Side-chain substitutions in a nanobody against a DUF370 protein

The target was a DUF370 domain-containing protein from Bacillota.

Target sequence: MYIHLGHVTLTALKNIVGIFDMDTATVQKATRNFLRQGEINHEIINVSNELPKTFVVCERKGVKKTYISPVAVGTLEKRLNRKL

Starting nanobody binder, numbered sequentially rather than by an antibody scheme: DVQLQASGGGSVQAGGSLRLSCVASQNVSDFLFIGWYRQVPGSQRERVALIFSEYPFYAGSVEGRFTISRDNAKNSIYLQMNNLKPEDSAVYYCRAQDDGPYWGQGTQVTVSS

Predicted complex (target, then binder):
Amino acid sequence: MYIHLGHVTLTALKNIVGIFDMDTATVQKATRNFLRQGEINHEIINVSNELPKTFVVCERKGVKKTYISPVAVGTLEKRLNRKL
Amino acid sequence: DVQLQASGGGSVQAGGSLRLSCVASQNVSDFLFIGWYRQVPGSQRERVALIFSEYPFYAGSVEGRFTISRDNAKNSIYLQMNNLKPEDSAVYYCRAQDDGPYWGQGTQVTVSS
């Protein structure tokens, strides 16, 4: 079961750890440090060059990926609810 | 405590170019993201371009025409605006995200047909 993150990017629902709004979640230092560490570790996946609205944290068997998505949090949550 | 100073606005004919500058009171690489917004009177501010994690992002309406860049030595970001259209006329603001949003003062861009 997969969810569309924008452009041509899909991710498996079972791998999603969290969906976060870019503007509100990044006010916290822990969030900023998490994203900076993800960049250092090459875990950040830019979905497109469109302006980001969310980041979607994923993990499978210890492998982390964080997708930077142009799709709003509310839109992604609606997509999740339709698949569940 | 973060101060941002935007400049470089002006009047230009359609098809022309302008370059906006934004100088920060600290190293611009210290911000999680920094970029440009614009506002037409009576409308909400809209996102135009930003740099997040060393990668540039653009609104669809400006993609291919505008280029955002960063100069860490000058504590500055820039917006190179090419092939300007009358609909690009707006007040342009720079914004930096740290422990909250910080905004510069606006600079007017006017594109005549």

All structures and binding effects described here were computed, and none is an experimental measurement.

The first mutant combined Leu50Gln in the binder's CDR2 with Asp99Ala in CDR3. Leu50 had packed against target Leu51 and Pro52, while Asp99 only grazed target Val27 and Arg32. The pair was predicted to be neutral, and the starting sequence remained the working design. The mutant could not be placed reliably on the target, so there were no contacts to explain this tolerance.

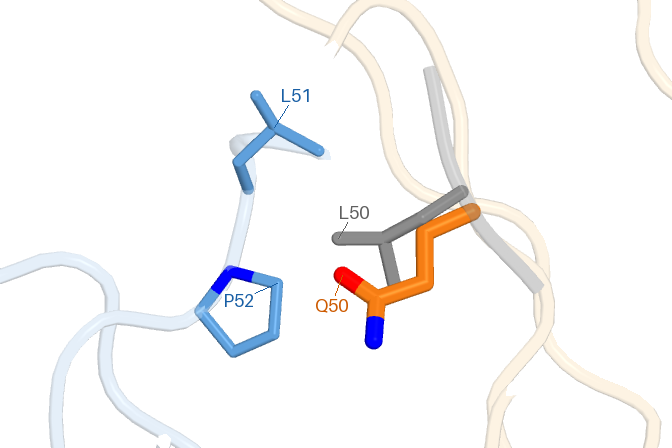
Leu50Gln beside target Leu51 and Pro52, with the old side chain gray, the new one orange and target residues blue. The close-ups each come from a single predicted structure, whose polar contacts are dashed; the description keeps to bonds found in a majority of the models.

Asp98Ser altered a CDR3 residue that held target Arg32 through a salt bridge and a backbone hydrogen bond. Computed binding went down, and Asp98 stayed. The new binding geometry was uncertain, but serine is uncharged, so losing the salt bridge was a likely cause.

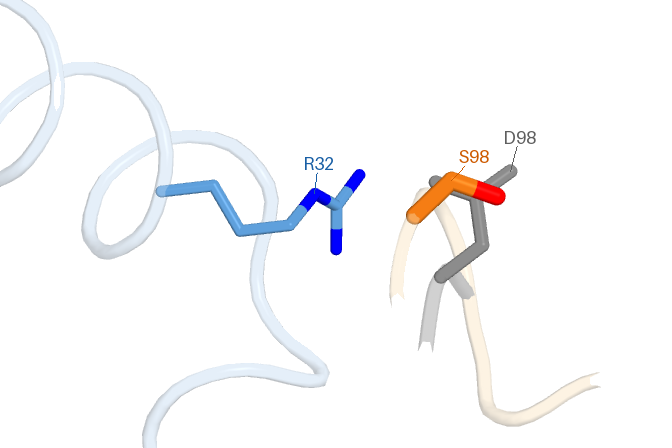
Asp98Ser with target Arg32.

Gln97Arg, also in CDR3, replaced a glutamine that hydrogen-bonded to target Thr26. This mutant was predicted to bind more tightly and became the working design. Arg97 merely brushed target Arg32. Binder Leu32 shifted its packing from target Thr26 to Arg36, binder Arg47 lost a hydrogen bond to the target Pro52 backbone, and binder Leu50 left target Leu51. These contacts did not explain the gain, although attraction to the nearby target Asp23 may have contributed.

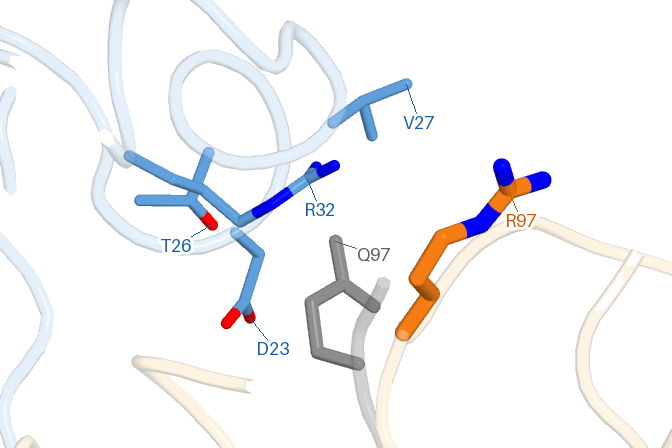
Gln97Arg with target Asp23, Thr26, Val27 and Arg32.

Phe33Trp in CDR1 came together with Phe52Leu in CDR2. Phe33 had scarcely reached target Thr26, whereas Phe52 packed against target Leu35, Ile44 and Ile68. The combination was predicted to be tolerated, without advantage, and was not kept. Trp33 packed on target Met22 and Thr26, while Leu52 only skimmed target Glu39. Added packing from the larger ring may have offset what the smaller leucine gave up.

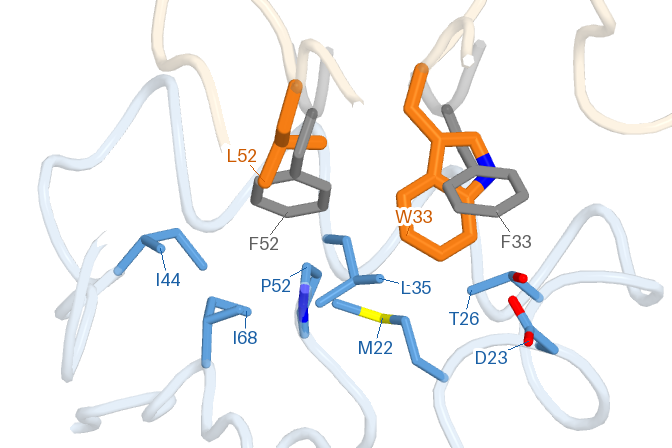
Phe33Trp and Phe52Leu among target Met22, Thr26, Leu35, Ile44 and Ile68.

Phe33Tyr was paired with Tyr55Leu in CDR2. Both original residues made only glancing contact, Phe33 with target Thr26 and Tyr55 with target Glu39 and Asn46. The substitutions were predicted to weaken binding and were dropped. No dependable model of the complex emerged, and the faint original contacts offered little explanation.

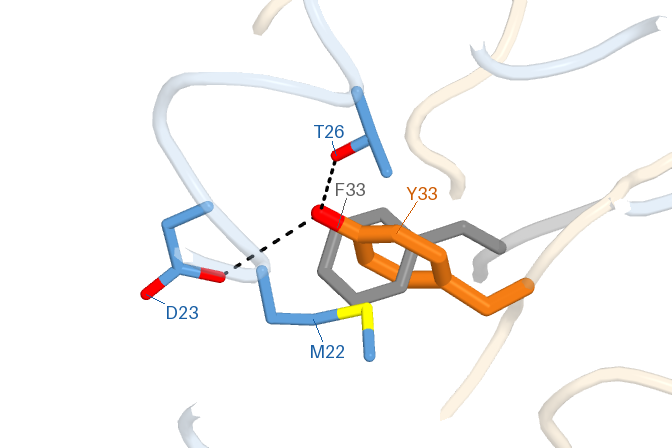
Phe33Tyr near target Met22, Asp23 and Thr26.

The next mutant carried Leu32Arg and Arg97Ser. Binder Leu32, in CDR1, had lain against Arg32, Leu35 and Arg36 of a target helix, and binder Arg97 lightly touched target Arg32. Computed binding fell sharply, leaving the working design unchanged. The mutant's position was unresolved. A positive charge beside the target's arginines could have been repelled, though removing binder Arg97 may also have mattered.

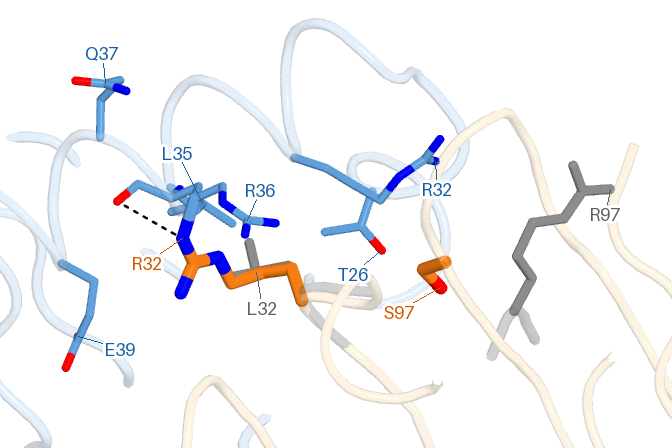
Leu32Arg and Arg97Ser with target Thr26, Arg32, Leu35 and Arg36.

Phe33Thr and Arg97Glu replaced binder residues that just reached target Thr26 and Arg32, respectively. Together they were predicted to be severely damaging and were discarded. There was no trustworthy structure to inspect. Reversing the charge at binder position 97 might have brought repulsion from target Asp23, but that effect could not be separated from losing the ring at 33.

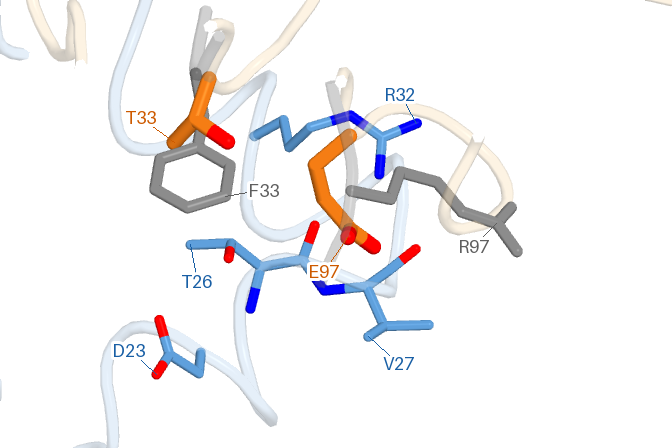
Arg97Glu and Phe33Thr, laid onto the earlier design's pose, near target Asp23, Thr26, Val27 and Arg32.

Leu50Val was combined with Asp99Asn. In the working design, Leu50 packed on target Pro52, and Asp99 had no consistent partner. This mutant was predicted to bind much more weakly, and its placement was uncertain. Valine is shorter than leucine and branches closer to the backbone, so it may have fitted poorly where the longer glutamine had been tolerated. Neither substitution was tested alone, and neither was kept.

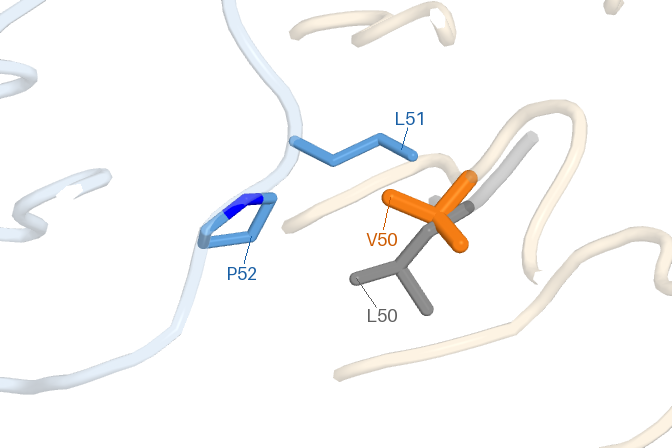
Leu50Val beside target Leu51 and Pro52.

Phe33His, on its own, changed the ring that grazed target Thr26. It was predicted to be deleterious, so Phe33 remained. Histidine is smaller and more polar, but with so little original contact and no reliable new structure, the cause stayed unclear.

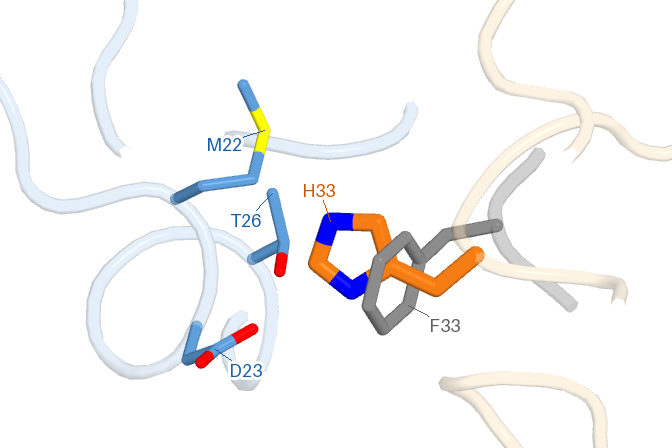
Phe33His near target Met22, Asp23 and Thr26.

Ser53Gly and Phe57Asn both lay in CDR2. Ser53 had rested against target Glu39, and Phe57 packed against target Asn46, Ile68 and the loop from Asn49 to Pro52. The pair was predicted to weaken binding greatly and was set aside. The complex could not be modelled with confidence. A small polar amide probably could not fill the ring's broad site, although the glycine may have added to the loss.

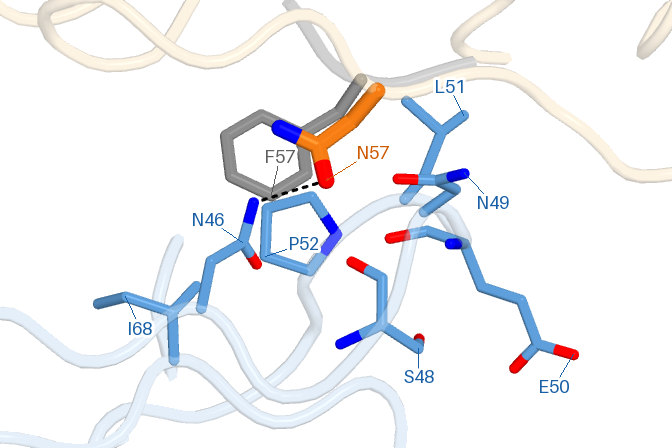
Phe57Asn with target Asn46, Asn49, Glu50, Leu51, Pro52 and Ile68.

Phe57Ile put a branched hydrophobic side chain in place of the same ring, between target Asn46, Ile68 and the loop. Computed binding dropped steeply, and Phe57 was retained. Although the mutant had no settled placement, this lone substitution suggested that the site needed the size or flat shape of phenylalanine as well as its hydrophobicity.

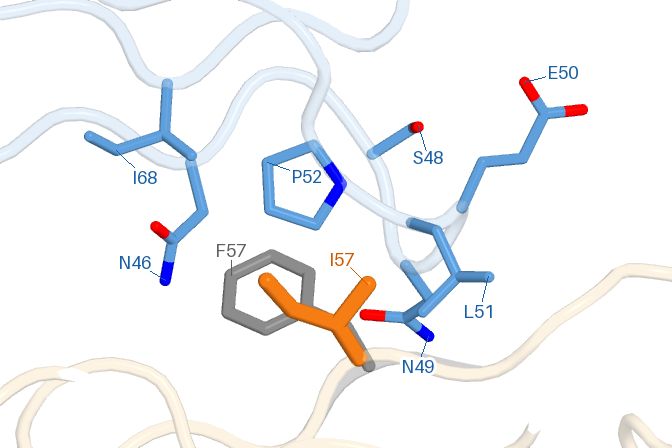
Phe57Ile, laid onto the earlier design's pose, with target Asn46, Asn49, Glu50, Leu51, Pro52 and Ile68.

Asp30Gly in CDR1 accompanied Tyr58Val in CDR2. Asp30 had made a backbone hydrogen bond to target Arg36, and the Tyr58 backbone bonded to the backbone of target Asn49 and Leu51. The mutant was predicted to bind more weakly and was not adopted. Gly30 preserved its bond, but Val58 only brushed target Asn49, Glu50 and Leu51. A side-chain change can disturb backbone pairing, which may have happened here, though losing a negative charge near target Arg36 was another possible cost.

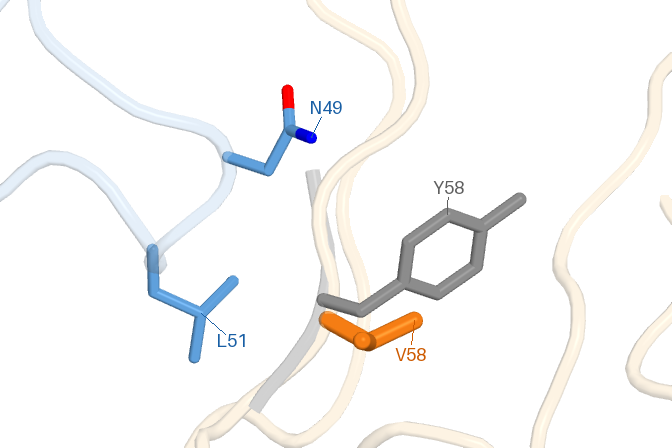
Tyr58Val beside target Asn49 and Leu51.

Leu32Phe was tried with Pro56Leu in CDR2. Binder Leu32 had packed on target Arg32, Leu35 and Arg36, while Pro56 hardly touched target Asn49. The pair was predicted to be beneficial, and both substitutions entered the working design. Phe32 kept leucine's partners and also reached target Thr26, whereas Leu56 remained marginal. Binder Leu50 regained target Leu51, and binder Tyr55 packed on target Ile44. The wider ring plausibly covered the helix better, but replacing proline could also have let CDR2 settle differently.

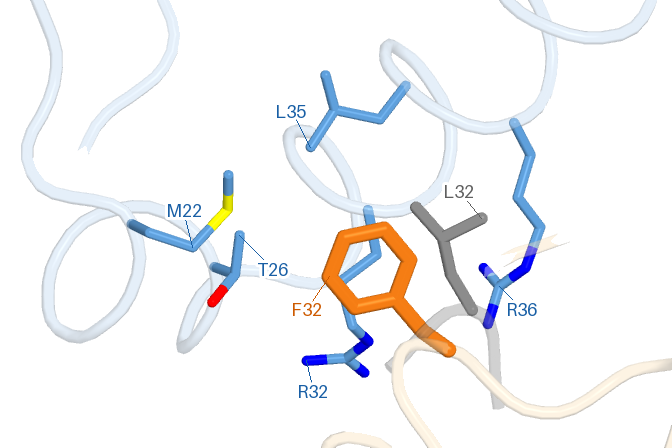
Leu32Phe with target Thr26, Arg32, Leu35 and Arg36.

Ser53Gly was then tested alone, at a point when the serine both packed on and hydrogen-bonded to target Glu39. It was predicted to be damaging, and Ser53 stayed. Gly53 barely met the glutamate. Binder Glu54 made a backbone hydrogen bond to it instead, bringing like charges close together. Binder Phe33 took over from Phe32 in packing on target Arg32, and binder Leu50 lost target Leu51. The serine hydroxyl therefore seemed a useful partner for the target's carboxylate.

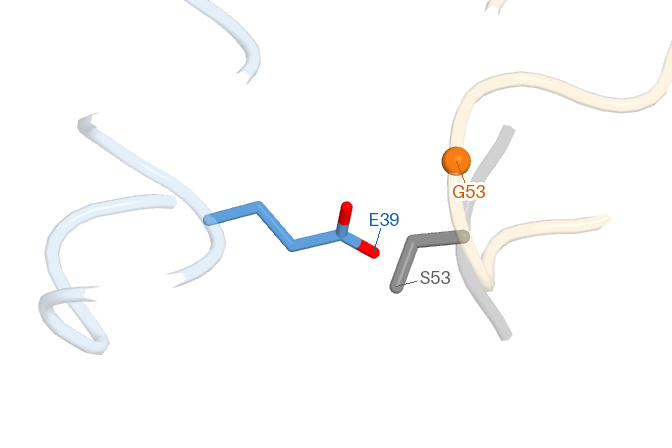
Ser53Gly with target Glu39.

Phe57Leu replaced the ring that still packed against target Asn46, Ile68 and Asn49 through Pro52. The prediction was for far weaker binding, and the substitution was rejected. No clear arrangement of the complex was found. Leucine branches differently from isoleucine yet also failed, strengthening the inference that this site favored an aromatic ring.

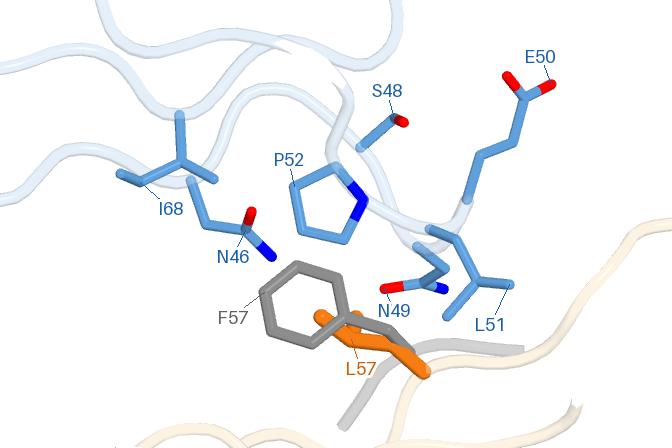
Phe57Leu with target Asn46, Asn49, Glu50, Leu51, Pro52 and Ile68.

Phe52Asp was joined with Asp98Tyr. Phe52 had packed on target Leu35 and Ile68, while Asp98 had no stable contact in this working design. Computed binding went down heavily, so neither was kept. The mutant's contacts could not be determined. Burying a carboxylate against hydrophobic residues would be expected to cost more than the earlier leucine did, and losing the charge at binder position 98 may have compounded it.

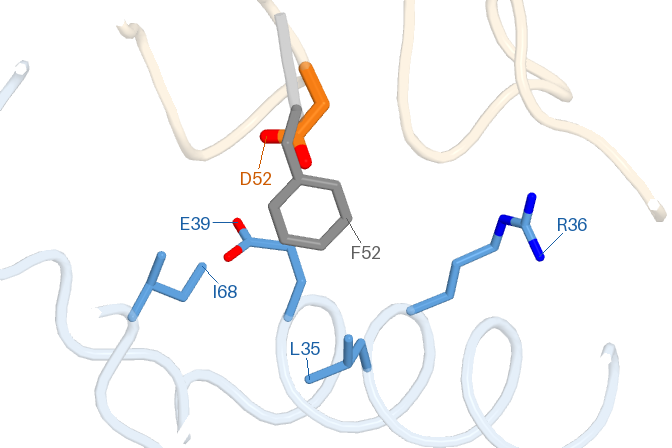
Phe52Asp, laid onto the earlier design's pose, near target Leu35, Arg36, Glu39 and Ile68.

Phe33Asn came with Tyr55Arg. By now Phe33 packed on target Met22 and Pro52, and Tyr55 on target Ile44 and Asn46. The combination was predicted to strengthen binding and became the working design. Asn33 hydrogen-bonded to target Asp23. Arg55 kept tyrosine's packing partners, added packing and a salt bridge with target Glu39, and hydrogen-bonded to target Asn46 and the Ile44 backbone. Binder Asp30 gained salt bridges to target Arg32 and Arg36, binder Leu50 traded target Leu51 for Met22, and binder Phe57 lost target Asn49 and Glu50. Arginine's long stem and charged tip appeared well matched to this partly hydrophobic, partly acidic patch, but its share of the gain could not be separated from asparagine's.

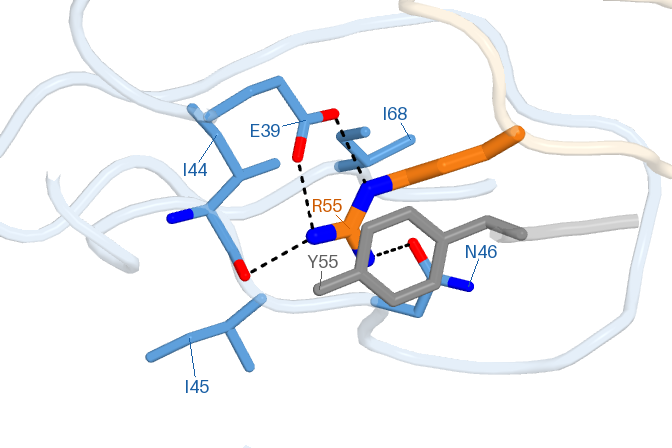
Tyr55Arg with target Glu39, Ile44, Ile45 and Asn46.

That mutant was the best design overall, carrying Leu32Phe, Phe33Asn, Tyr55Arg, Pro56Leu and Gln97Arg. It was predicted to bind far more tightly than the starting nanobody, with moderate confidence in the modelled interface.

Final sequence: DVQLQASGGGSVQAGGSLRLSCVASQNVSDFFNIGWYRQVPGSQRERVALIFSERLFYAGSVEGRFTISRDNAKNSIYLQMNNLKPEDSAVYYCRARDDGPYWGQGTQVTVSS

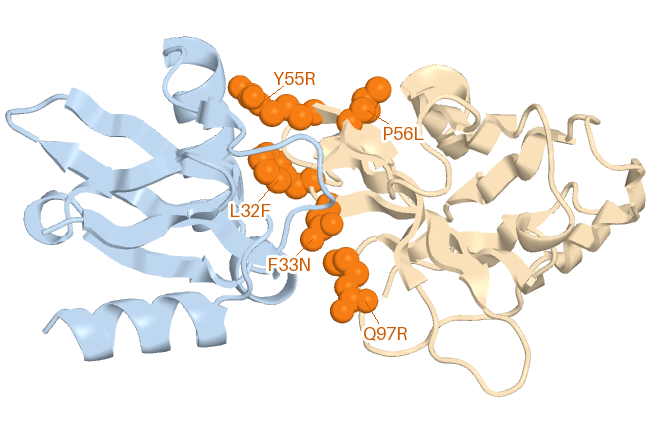
The final complex, with the target pale blue, the binder pale orange and side chains that differ from the start as orange spheres.

Taken together, the predictions favored a hydrophobic center built from aromatic rings. Binder Phe57, against target Asn46, Leu51, Pro52 and Ile68, had the clearest support. Binder Phe52 covered target Met22, Thr26, Leu35 and Ile68, binder Phe32 lay along the helical surface from target Thr26 to Arg36, and binder Leu50 met target Met22 and Pro52.

Around that center, the predictions favored complementary charges and hydrogen bonds. In the final model, target Asp23 was met by binder Arg97, framework Arg47 and Asn33, and target Glu39 by binder Arg55 and Ser53. Binder Asp30 paired with target Arg32 and Arg36, and binder Asp98 with target Arg32. The substitutions at 32, 33, 55 and 56 arrived in pairs, so their individual value remained uncertain.

The binder changes the predictions most clearly disfavored were an aliphatic residue at 57, glycine at 53, serine at 98 and histidine at 33. Paired mutants also argued, less directly, against a positive charge at 32, a negative charge at 52 or 97, and valine at 50 or 58.